# Designing a minibinder against a phage metallopeptidase domain

An exposed β-strand poses a twofold chemical problem for a binder. Its backbone offers hydrogen bonds only to a closely aligned partner, and the surrounding side chains, here a mixture of aliphatic, aromatic and charged groups, must be accommodated without disturbing that alignment. The target was a phage metallopeptidase domain-containing protein from Acidobacteriota, possibly a single domain of it, and the binder was a 94-residue miniprotein. All structures were modeled, and every effect on binding is a prediction rather than a measurement.

Target sequence: MTLTLRHRAQAILREAGWNLAPPPVIWSPRMARCAGLFVIEKDARGKWHPEIRLSIPLLRRRDWPWPQQVCGMNCHDPEQVQRRILEHELIHFKLWADGEKNWGHGEQFRRLAFEVFGHQSITHGIGTEPD

Starting binder sequence: MSESDKPDSSITIKISIDDDGNLTLEIKVRIKGKVKFEAIITGPDDLLSLVQELVDEISDLPIEEIPEKVNGKIKKLLKKGEFKDVSLKIKELD

A model of the two together, with the target as the first chain:
């Protein structure tokens, strides 16, 4: 039985020791060039809403050349690939939720990626030509 | 302005960062329920601090002043040439 994306995000946040409820995490059929996207949107009432989008075309493939290197880490199944991308997006969420002005790919992002999740690269390499 | 939770004029703002380091800012201004102004700015994610500054500046402005402020700020950014690969698309309706 497959956990929902939100349940998977919640598990990652808990393992990281971050006391945060997960944002909505949705599959996106139209993301052909990036594997993940972190979005914040201010609604008409002035309230900010975070969201993570994961690419169906790039992440829900059936034929993978294994292993895949994602965020500089070896992955041996699609769940591991999806986990690395979700970890990446959750760092953006953590920084934003903490009120950091720079929640992009700056020094704080890179430090959390390495120290918390062991990521060796901030780029994921999905969609590149295999060798 | 009506007494309901649904204002007559509103702004929505969307900021996103993709895994290639591309930042997108989208601003939509509605007046009487119709979109009258839309701006989409795309560039490298080191623009994030400037984008946050713009969002802060427009958050307290009267709705009718927002298009001019956005146009002015973005034109200044483009004239300085400090940021590469910035694109701007603006739609002003009616």
């Amino acid at each position: 039985m497959t956990l929902t994306l939100r349940h998977r995000a919640q598990a990652i946040l808990r393992e990281a020791g971050w006391n945060l409820a997960p944002p909505p995490v949705i599959w996106s059929p139209r993301m052909a060039r990036c594997a993940g996207l972190f979005v914040i949107e201010k609604d008409a009432r002035g309230k900010w809403h975070p969201e993570i989008r994961l690419s169906i075309p790039l992440l829900r493939r059936r034929d993978w050349p294994w292993p895949q290197q994602v965020c500089g880490m070896n992955c041996h199944d699609p769940e591991q690939v999806q986990r690395r991308i979700l970890e990446h997006e959750l760092i953006h969420f953590k920084l934003w939720a903490d009120g950091e002005k720079n929640w992009g790919h700056g020094e704080q992002f890179r430090r959390l990626a390495f120290e918390v999740f062991g990521h060796q690269s901030i780029t994921h390499g999905i969609g590149t030509e295999p060798d | 302005m009506s007494e309901s939770d649904k204002p007559d004029s509103s702004i929505t703002i969307k900021i996103s960062i993709d895994d290639d380091g591309n930042l997108t800012l989208e601003i939509k201004v509605r007046i009487k329920g119709k979109v009258k102004f839309e701006a989409i700015i795309t560039g490298p994610d080191d623009l994030l601090s400037l984008v946050q500054e713009l969002v802060d500046e427009i958050s307290d402005l009267p709705i009718e002043e927002i298009p001019e402020k956005v146009n002015g700020k973005i034109k200044k950014l483009l004239k300085k040439g400090e940021f590469k690969d910035v694109s701007l698309k603006i739609k002003e309706l009616d």

In the starting model, Ile13, Ile15 and Ile17 of the binder's first strand formed backbone hydrogen bonds with target Lys42, Ile40 and Phe38, respectively. The binder's first helix lay against target Trp48 and the loop from Asn102 to His105. Each design was made from, and compared with, the best design so far. All substitutions were in the binder.

## The paired strand and its neighbors

The predicted affinity of Ile13Lys + Ile17Phe came out far behind that of the starting design. Both positions kept their backbone hydrogen bonds, and Phe17 reached beyond target Trp103 to His92, Gly104 and His105. Lys13, however, lost the isoleucine's contact with target Trp48 and placed a positive charge beside target Lys42. Repulsion and lost hydrophobic contact were plausible costs, although the phenylalanine may also have contributed.

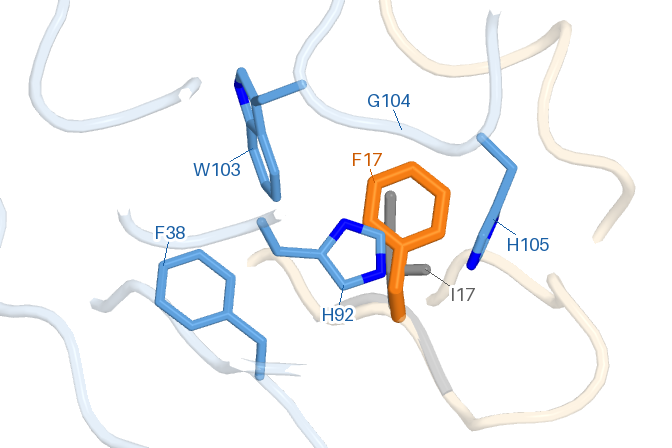
Ile17Phe beside target Phe38, His92, Trp103 and His105, with the old side chain in gray, the new one in orange and target residues in blue. In every panel, a dashed line is a polar contact in that particular model; a bond that most other predictions lack is treated as absent in the text.

Once Glu3Gly + Asp19Thr was introduced, the design became a tighter binder in the prediction, and both substitutions were carried forward. Position 3 had no lasting target contact in either form. In the loop after the strand, Thr19 gave up the aspartate's hydrogen bond to target His124 but kept one to the Ala35 backbone, settled against Ala35 and Gly36, and paired backbone to backbone with Gly36. This extension of the strand pairing was the likelier source of the gain.

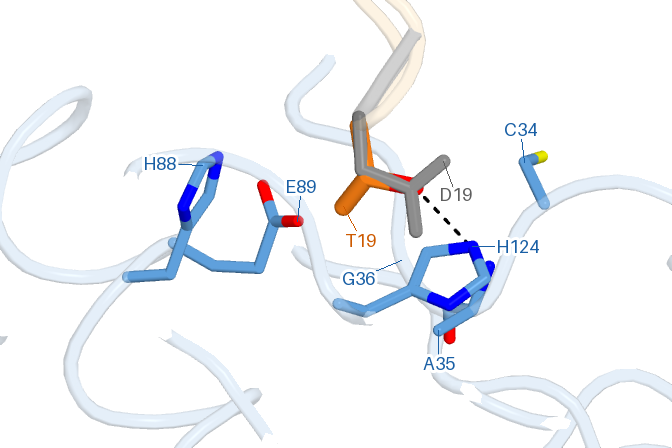
Asp19Thr with target Ala35, Gly36 and His124.

With Asp18Glu + Leu48Thr, predicted binding held steady, and the pair was not retained. Glu18 added target Leu37 to its contact with Cys34. In the binder's helix, Thr48 left target Asn102 but stayed against Trp103 and hydrogen-bonded to the backbone of Lys101 and Trp103. These gains may have been offset by binder Thr19 losing part of its hold on target Ala35 and Gly36.

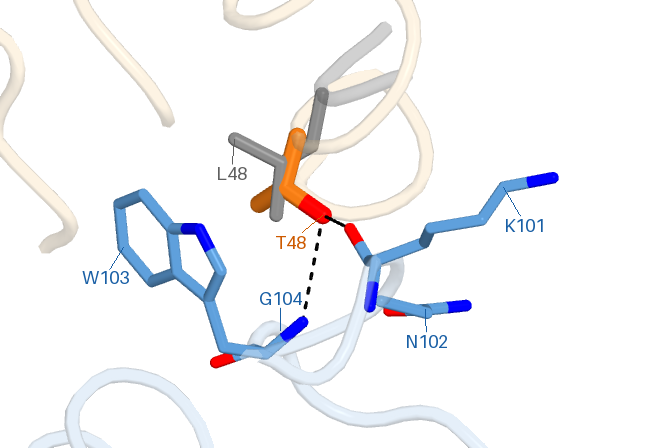
Leu48Thr with target Lys101, Asn102, Trp103 and Gly104.

## The strand and helix around the target's two tryptophans

For Ile17Trp + Asp45Leu, predicted affinity was far lower than for the best design so far. The variant could not be placed reliably on the target, so its contacts were unknown. Tryptophan may have been too bulky for the space beside target Phe38 and Trp103, and leucine could not reproduce the side-chain hydrogen bonding of binder Asp45 at target His105.

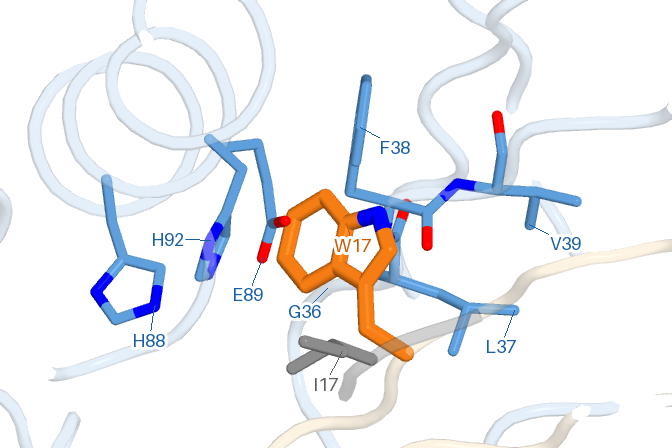
Ile17Trp laid onto the earlier design's pose, near target Phe38, His88, Glu89 and His92.

Ile15Gln + Ser16Asp also fell far behind in computed affinity, and the binder adopted a different pose. Gln15 still touched target Trp103 but lost both the side-chain contact and the backbone pairing with Ile40. Asp16 left target Val39 and lay near the like-charged Glu89. A polar amide in a hydrophobic site and an acid beside nonpolar residues could each have destabilized the original arrangement.

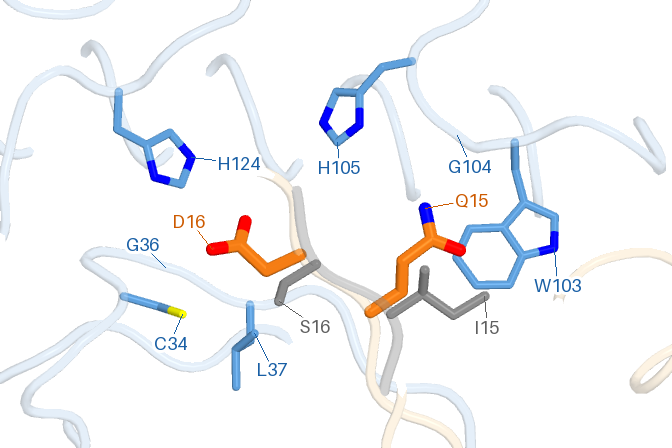
Ile15Gln + Ser16Asp with target Cys34, Leu37 and Trp103, the old binder laid onto the new pose.

Introducing Lys14Glu + Leu48Val produced a much weaker binder in the model. Lys14 had sat near target Arg53, and Glu14 turned that like-charge pairing into a salt bridge, but in an altered pose. Binder Val48 touched target Gly104 in place of Asn102 and Trp103, being neither as long as leucine nor able to hydrogen-bond like threonine. Whichever substitution moved the binder, the new salt bridge did not compensate.

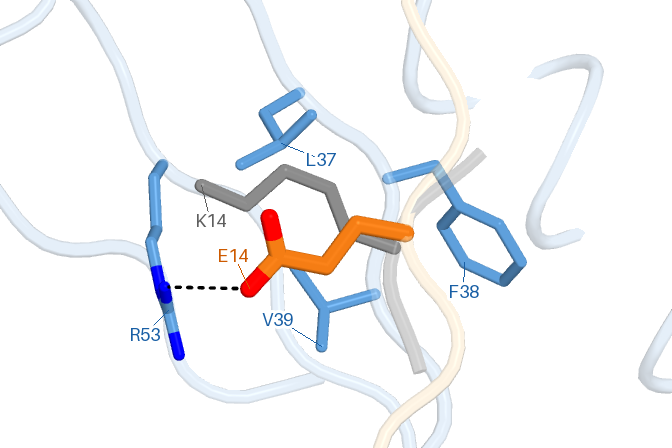
Lys14Glu with target Leu37, Val39 and Arg53, the old binder laid onto the new pose.

Ile15Met + Ser59Glu left the expected binding unchanged and was not adopted. Met15 preserved the pairing with target Ile40 and the contacts with Ile40 and Trp103, as suited another hydrophobic side chain. Glu59 replaced the serine's hydrogen bond to target Lys42 with a salt bridge and also hydrogen-bonded to target Trp48. These added polar interactions brought no evident net benefit.

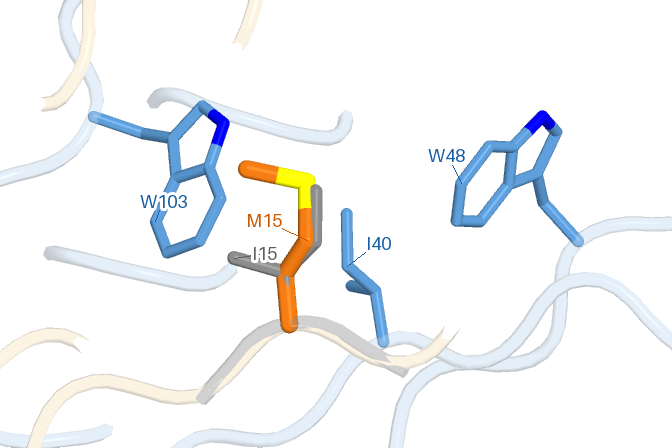
Ile15Met with target Ile40, Trp48 and Trp103.

Predicted affinity was lower for Thr12Arg + Asp45Ile. Thr12 had only grazed the target, whereas Arg12 lay against target Glu41 without forming a salt bridge. Ile45 contacted target Gly104 and His105 but lost the aspartate's hydrogen bonds to the His105 side chain and backbone, and binder Thr19 lost its bond to target Ala35. Together with the Asp45Leu design, this suggested that position 45 needed a hydrogen-bonding group.

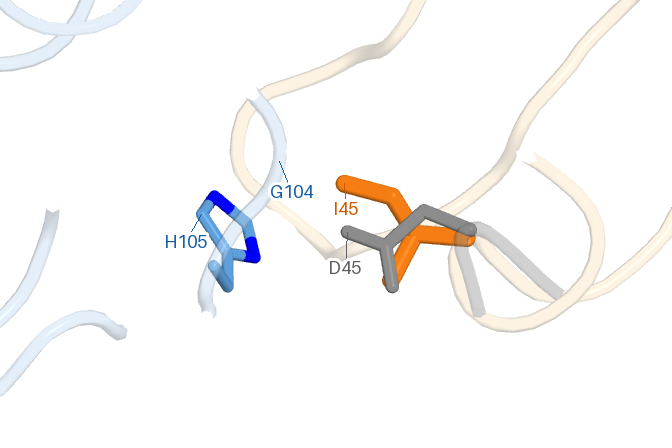
Asp45Ile with target Gly104 and His105.

Set against the best design so far, Ser16Thr + Ile17Lys came out far behind in predicted affinity, with no dependable binding arrangement. Ser16 had rested against target Leu37 and Val39, and Ile17 against Trp103. Burying a lysine charge beside that aromatic ring seemed the greater liability, but an effect of the branched threonine could not be excluded.

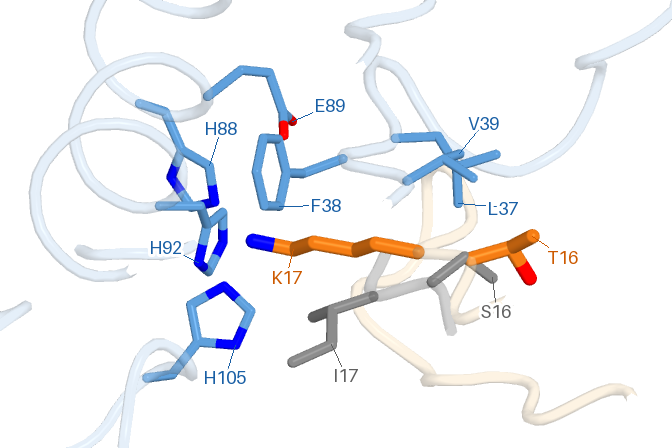
Ser16Thr + Ile17Lys laid onto the earlier design's pose, near target Leu37, Phe38, Val39 and His92.

## The target loop at Lys101–His105 and the interface margins

Once Ile11Leu + Ser49Val was introduced, the binder was predicted to be tighter, and this became the best design so far. Leu11, like the isoleucine before it, only skimmed target Lys42, Asp43 and Ala44. Ser49 had made no persistent contact, whereas Val49 rested against target Asn102. That added surface may have accounted for the gain, although a subtler effect of Leu11 remained possible. Binder Lys14 meanwhile lost contact with target Glu41.

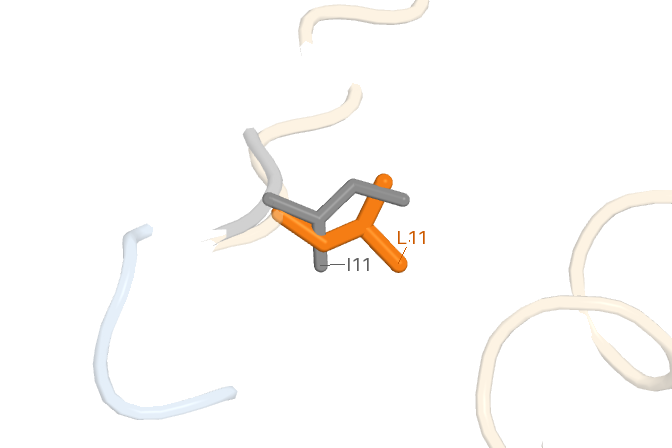
Ile11Leu, with no target residue close enough to be drawn.

Ile17Leu + Gln52His gave steady binding in the model and was set aside. Leu17 kept the pairing with target Phe38 and touched His92, Trp103, Gly104 and His105, the same residues Phe17 had reached. His52 turned a marginal position into one that contacted target Lys101 and hydrogen-bonded to Trp103. Position 17 thus appeared to accept another aliphatic residue of the same size, but the broader contact did not raise predicted affinity.

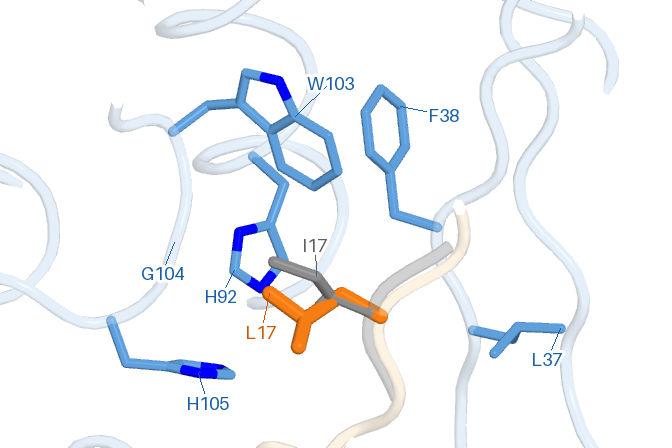
Ile17Leu with target Phe38, His92, Trp103 and His105.

Computed affinity was similar for Asp20Tyr + Asp45Glu, which was not carried forward. Tyr20 reached a new patch at target Thr128, Glu129 and Pro130, while Glu45 preserved the hydrogen bonds to His105. Binder Thr19 switched from the target Ala35 backbone to that of Ile122 and His124, and binder Ile17 lost its pairing with Phe38. The new contacts seemed to have been bought at the expense of existing ones.

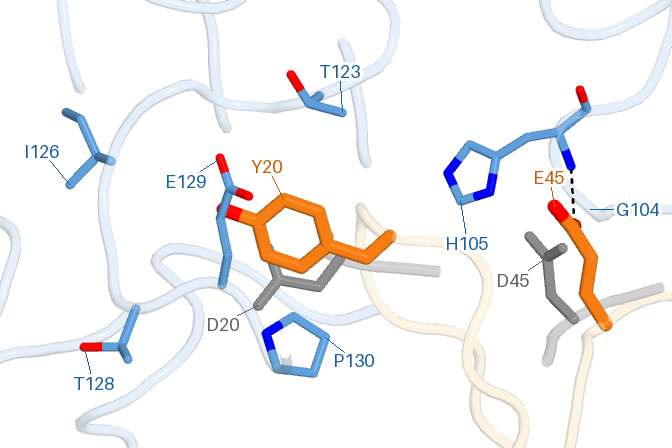
Asp20Tyr + Asp45Glu with target His105, Thr128, Glu129 and Pro130.

Leu48Phe + Asp56Leu came out behind in predicted affinity. Phe48 kept the contacts with target Asn102 and Trp103 and added Gly104, but neighboring binder Val49 lost Asn102. Asp56 had formed a salt bridge with target Lys101, whereas Leu56 made no lasting contact. Loss of the charge pair was the simplest explanation, with crowding by the aromatic ring a possible addition.

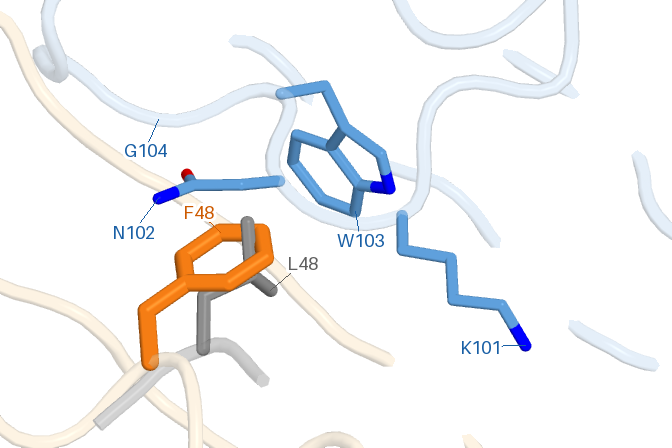
Leu48Phe with target Asn102, Trp103 and Gly104.

## The flanks of the paired strand

With Lys14Gln + Asp56Glu, the design became a much weaker binder by prediction, and its pose changed. Gln14 kept contact with target Val39 and removed the like charge near Arg53. Glu56 still touched target Lys101 but no longer formed the salt bridge, suggesting that the length of the acid mattered as well as its charge. These local changes did not fully explain so large a loss.

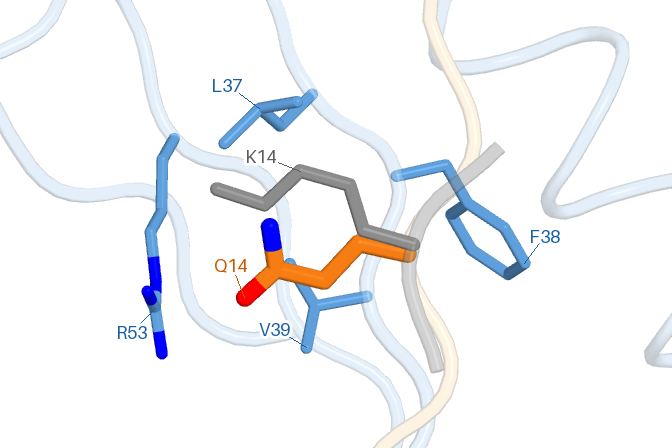
Lys14Gln with target Val39 and Arg53, the old binder laid onto the new pose.

Leu11Trp + Asp20Ala led to looser predicted binding. Trp11 lay against target Lys42, while binder Ile13 lost its side-chain contact with that residue, as though displaced by the indole. Ala20 gave up the aspartate's glancing contacts with target Arg33, Cys34 and His124. Either change could have been responsible.

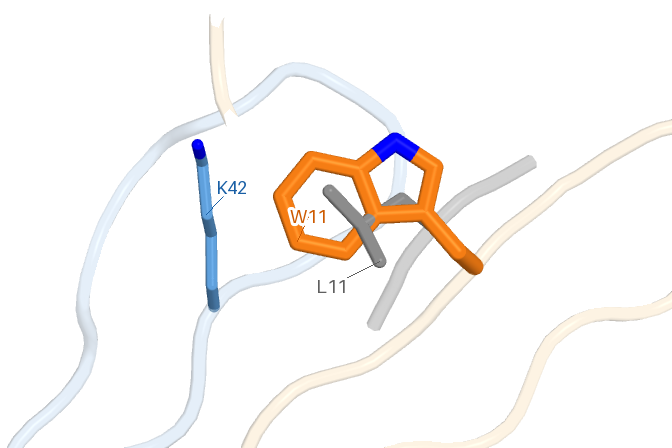
Leu11Trp with target Lys42.

Predicted affinity for Lys14His + Asp20Thr was similar to that of the best design so far, which remained in place. His14 kept target Val39, hydrogen-bonded to Glu41 and avoided the like charge near Arg53. Thr20 touched target Cys34, while binder Asp45 lost its bond to the His105 backbone. Position 14 evidently did not require lysine, though relieving the apparent repulsion again yielded no net gain.

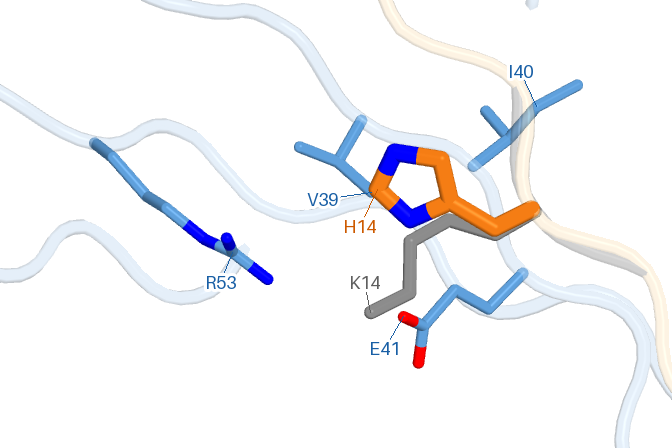
Lys14His with target Val39, Glu41 and Arg53.

The modeled affinity of Ser10Arg + Ile15Met came out behind. Arg10 made firmer contact with target Ala44 than the serine had, and Met15 again reproduced the isoleucine's interactions with Ile40 and Trp103. Methionine had been tolerated alongside Ser59Glu, which pointed tentatively to the arginine, but the contacts did not explain the loss.

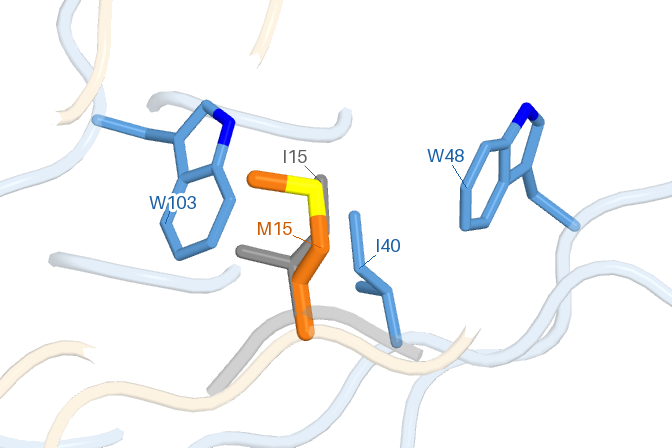
Ile15Met with target Ile40, Trp48 and Trp103.

Once Asp20Gln + Leu48Asn was introduced, predicted binding was neither tighter nor weaker, and the pair was not kept. Gln20 contacted target Arg33 and Cys34 and hydrogen-bonded to the Arg33 backbone. Binder Asn48 left target Asn102 but stayed against Trp103 and hydrogen-bonded to the backbone of Trp103 and Gly104. As with threonine, polar bonds to this loop appeared able to replace some of the leucine's nonpolar contact.

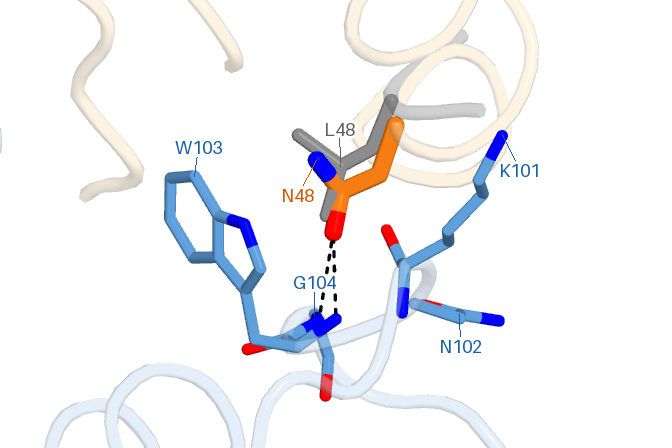
Leu48Asn with target Asn102, Trp103 and Gly104.

## The interface as a whole

The best design overall carried Glu3Gly + Ile11Leu + Asp19Thr + Ser49Val. It was predicted to bind more tightly than the starting design, and its interface was modeled with confidence.

Final binder sequence: MSGSDKPDSSLTIKISIDTDGNLTLEIKVRIKGKVKFEAIITGPDDLLVLVQELVDEISDLPIEEIPEKVNGKIKKLLKKGEFKDVSLKIKELD

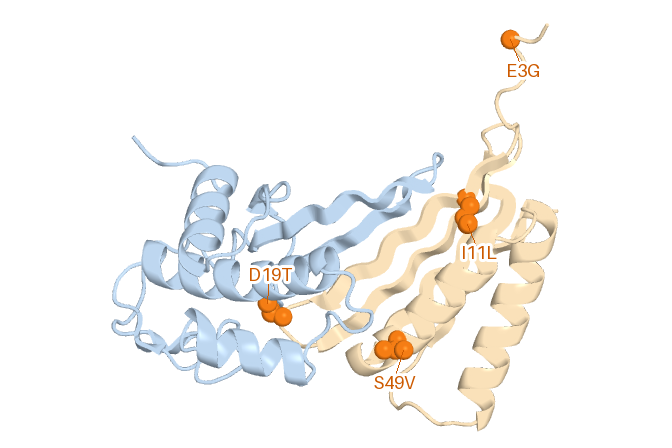
The whole final complex, with the target in pale blue, the binder in pale orange and side chains that differ from the start as orange spheres.

Because substitutions were made in pairs, preferences at single positions remained inferences. The predictions favored a binder strand paired with target Phe38, Ile40 and Lys42, with medium-sized hydrophobic side chains at positions 13, 15 and 17 facing target Trp48, Ile40 and Trp103. Isoleucine served at all three, with methionine a possible alternative at 15 and leucine at 17. Small Ser16 was accommodated against target Leu37 and Val39, lysine or histidine served at 14, and Thr19 extended the pairing to target Gly36.

On the binder's helix, the models favored an acid at 45 for target His105, aspartate at 56 for Lys101 and valine at 49 against Asn102. Position 48 accepted leucine or a small hydrogen-bonding residue beside target Trp103. Binder Val55 covered target Trp48, and serine or glutamate at 59 engaged Lys42.

The predictions argued against polar or charged residues at 13, 15 and 17, aromatic bulk at 11 or 17, and nonpolar replacements for the acids at 45 and 56. Additional peripheral contacts offered no predicted advantage when they came at the cost of the strand pairing or the pose.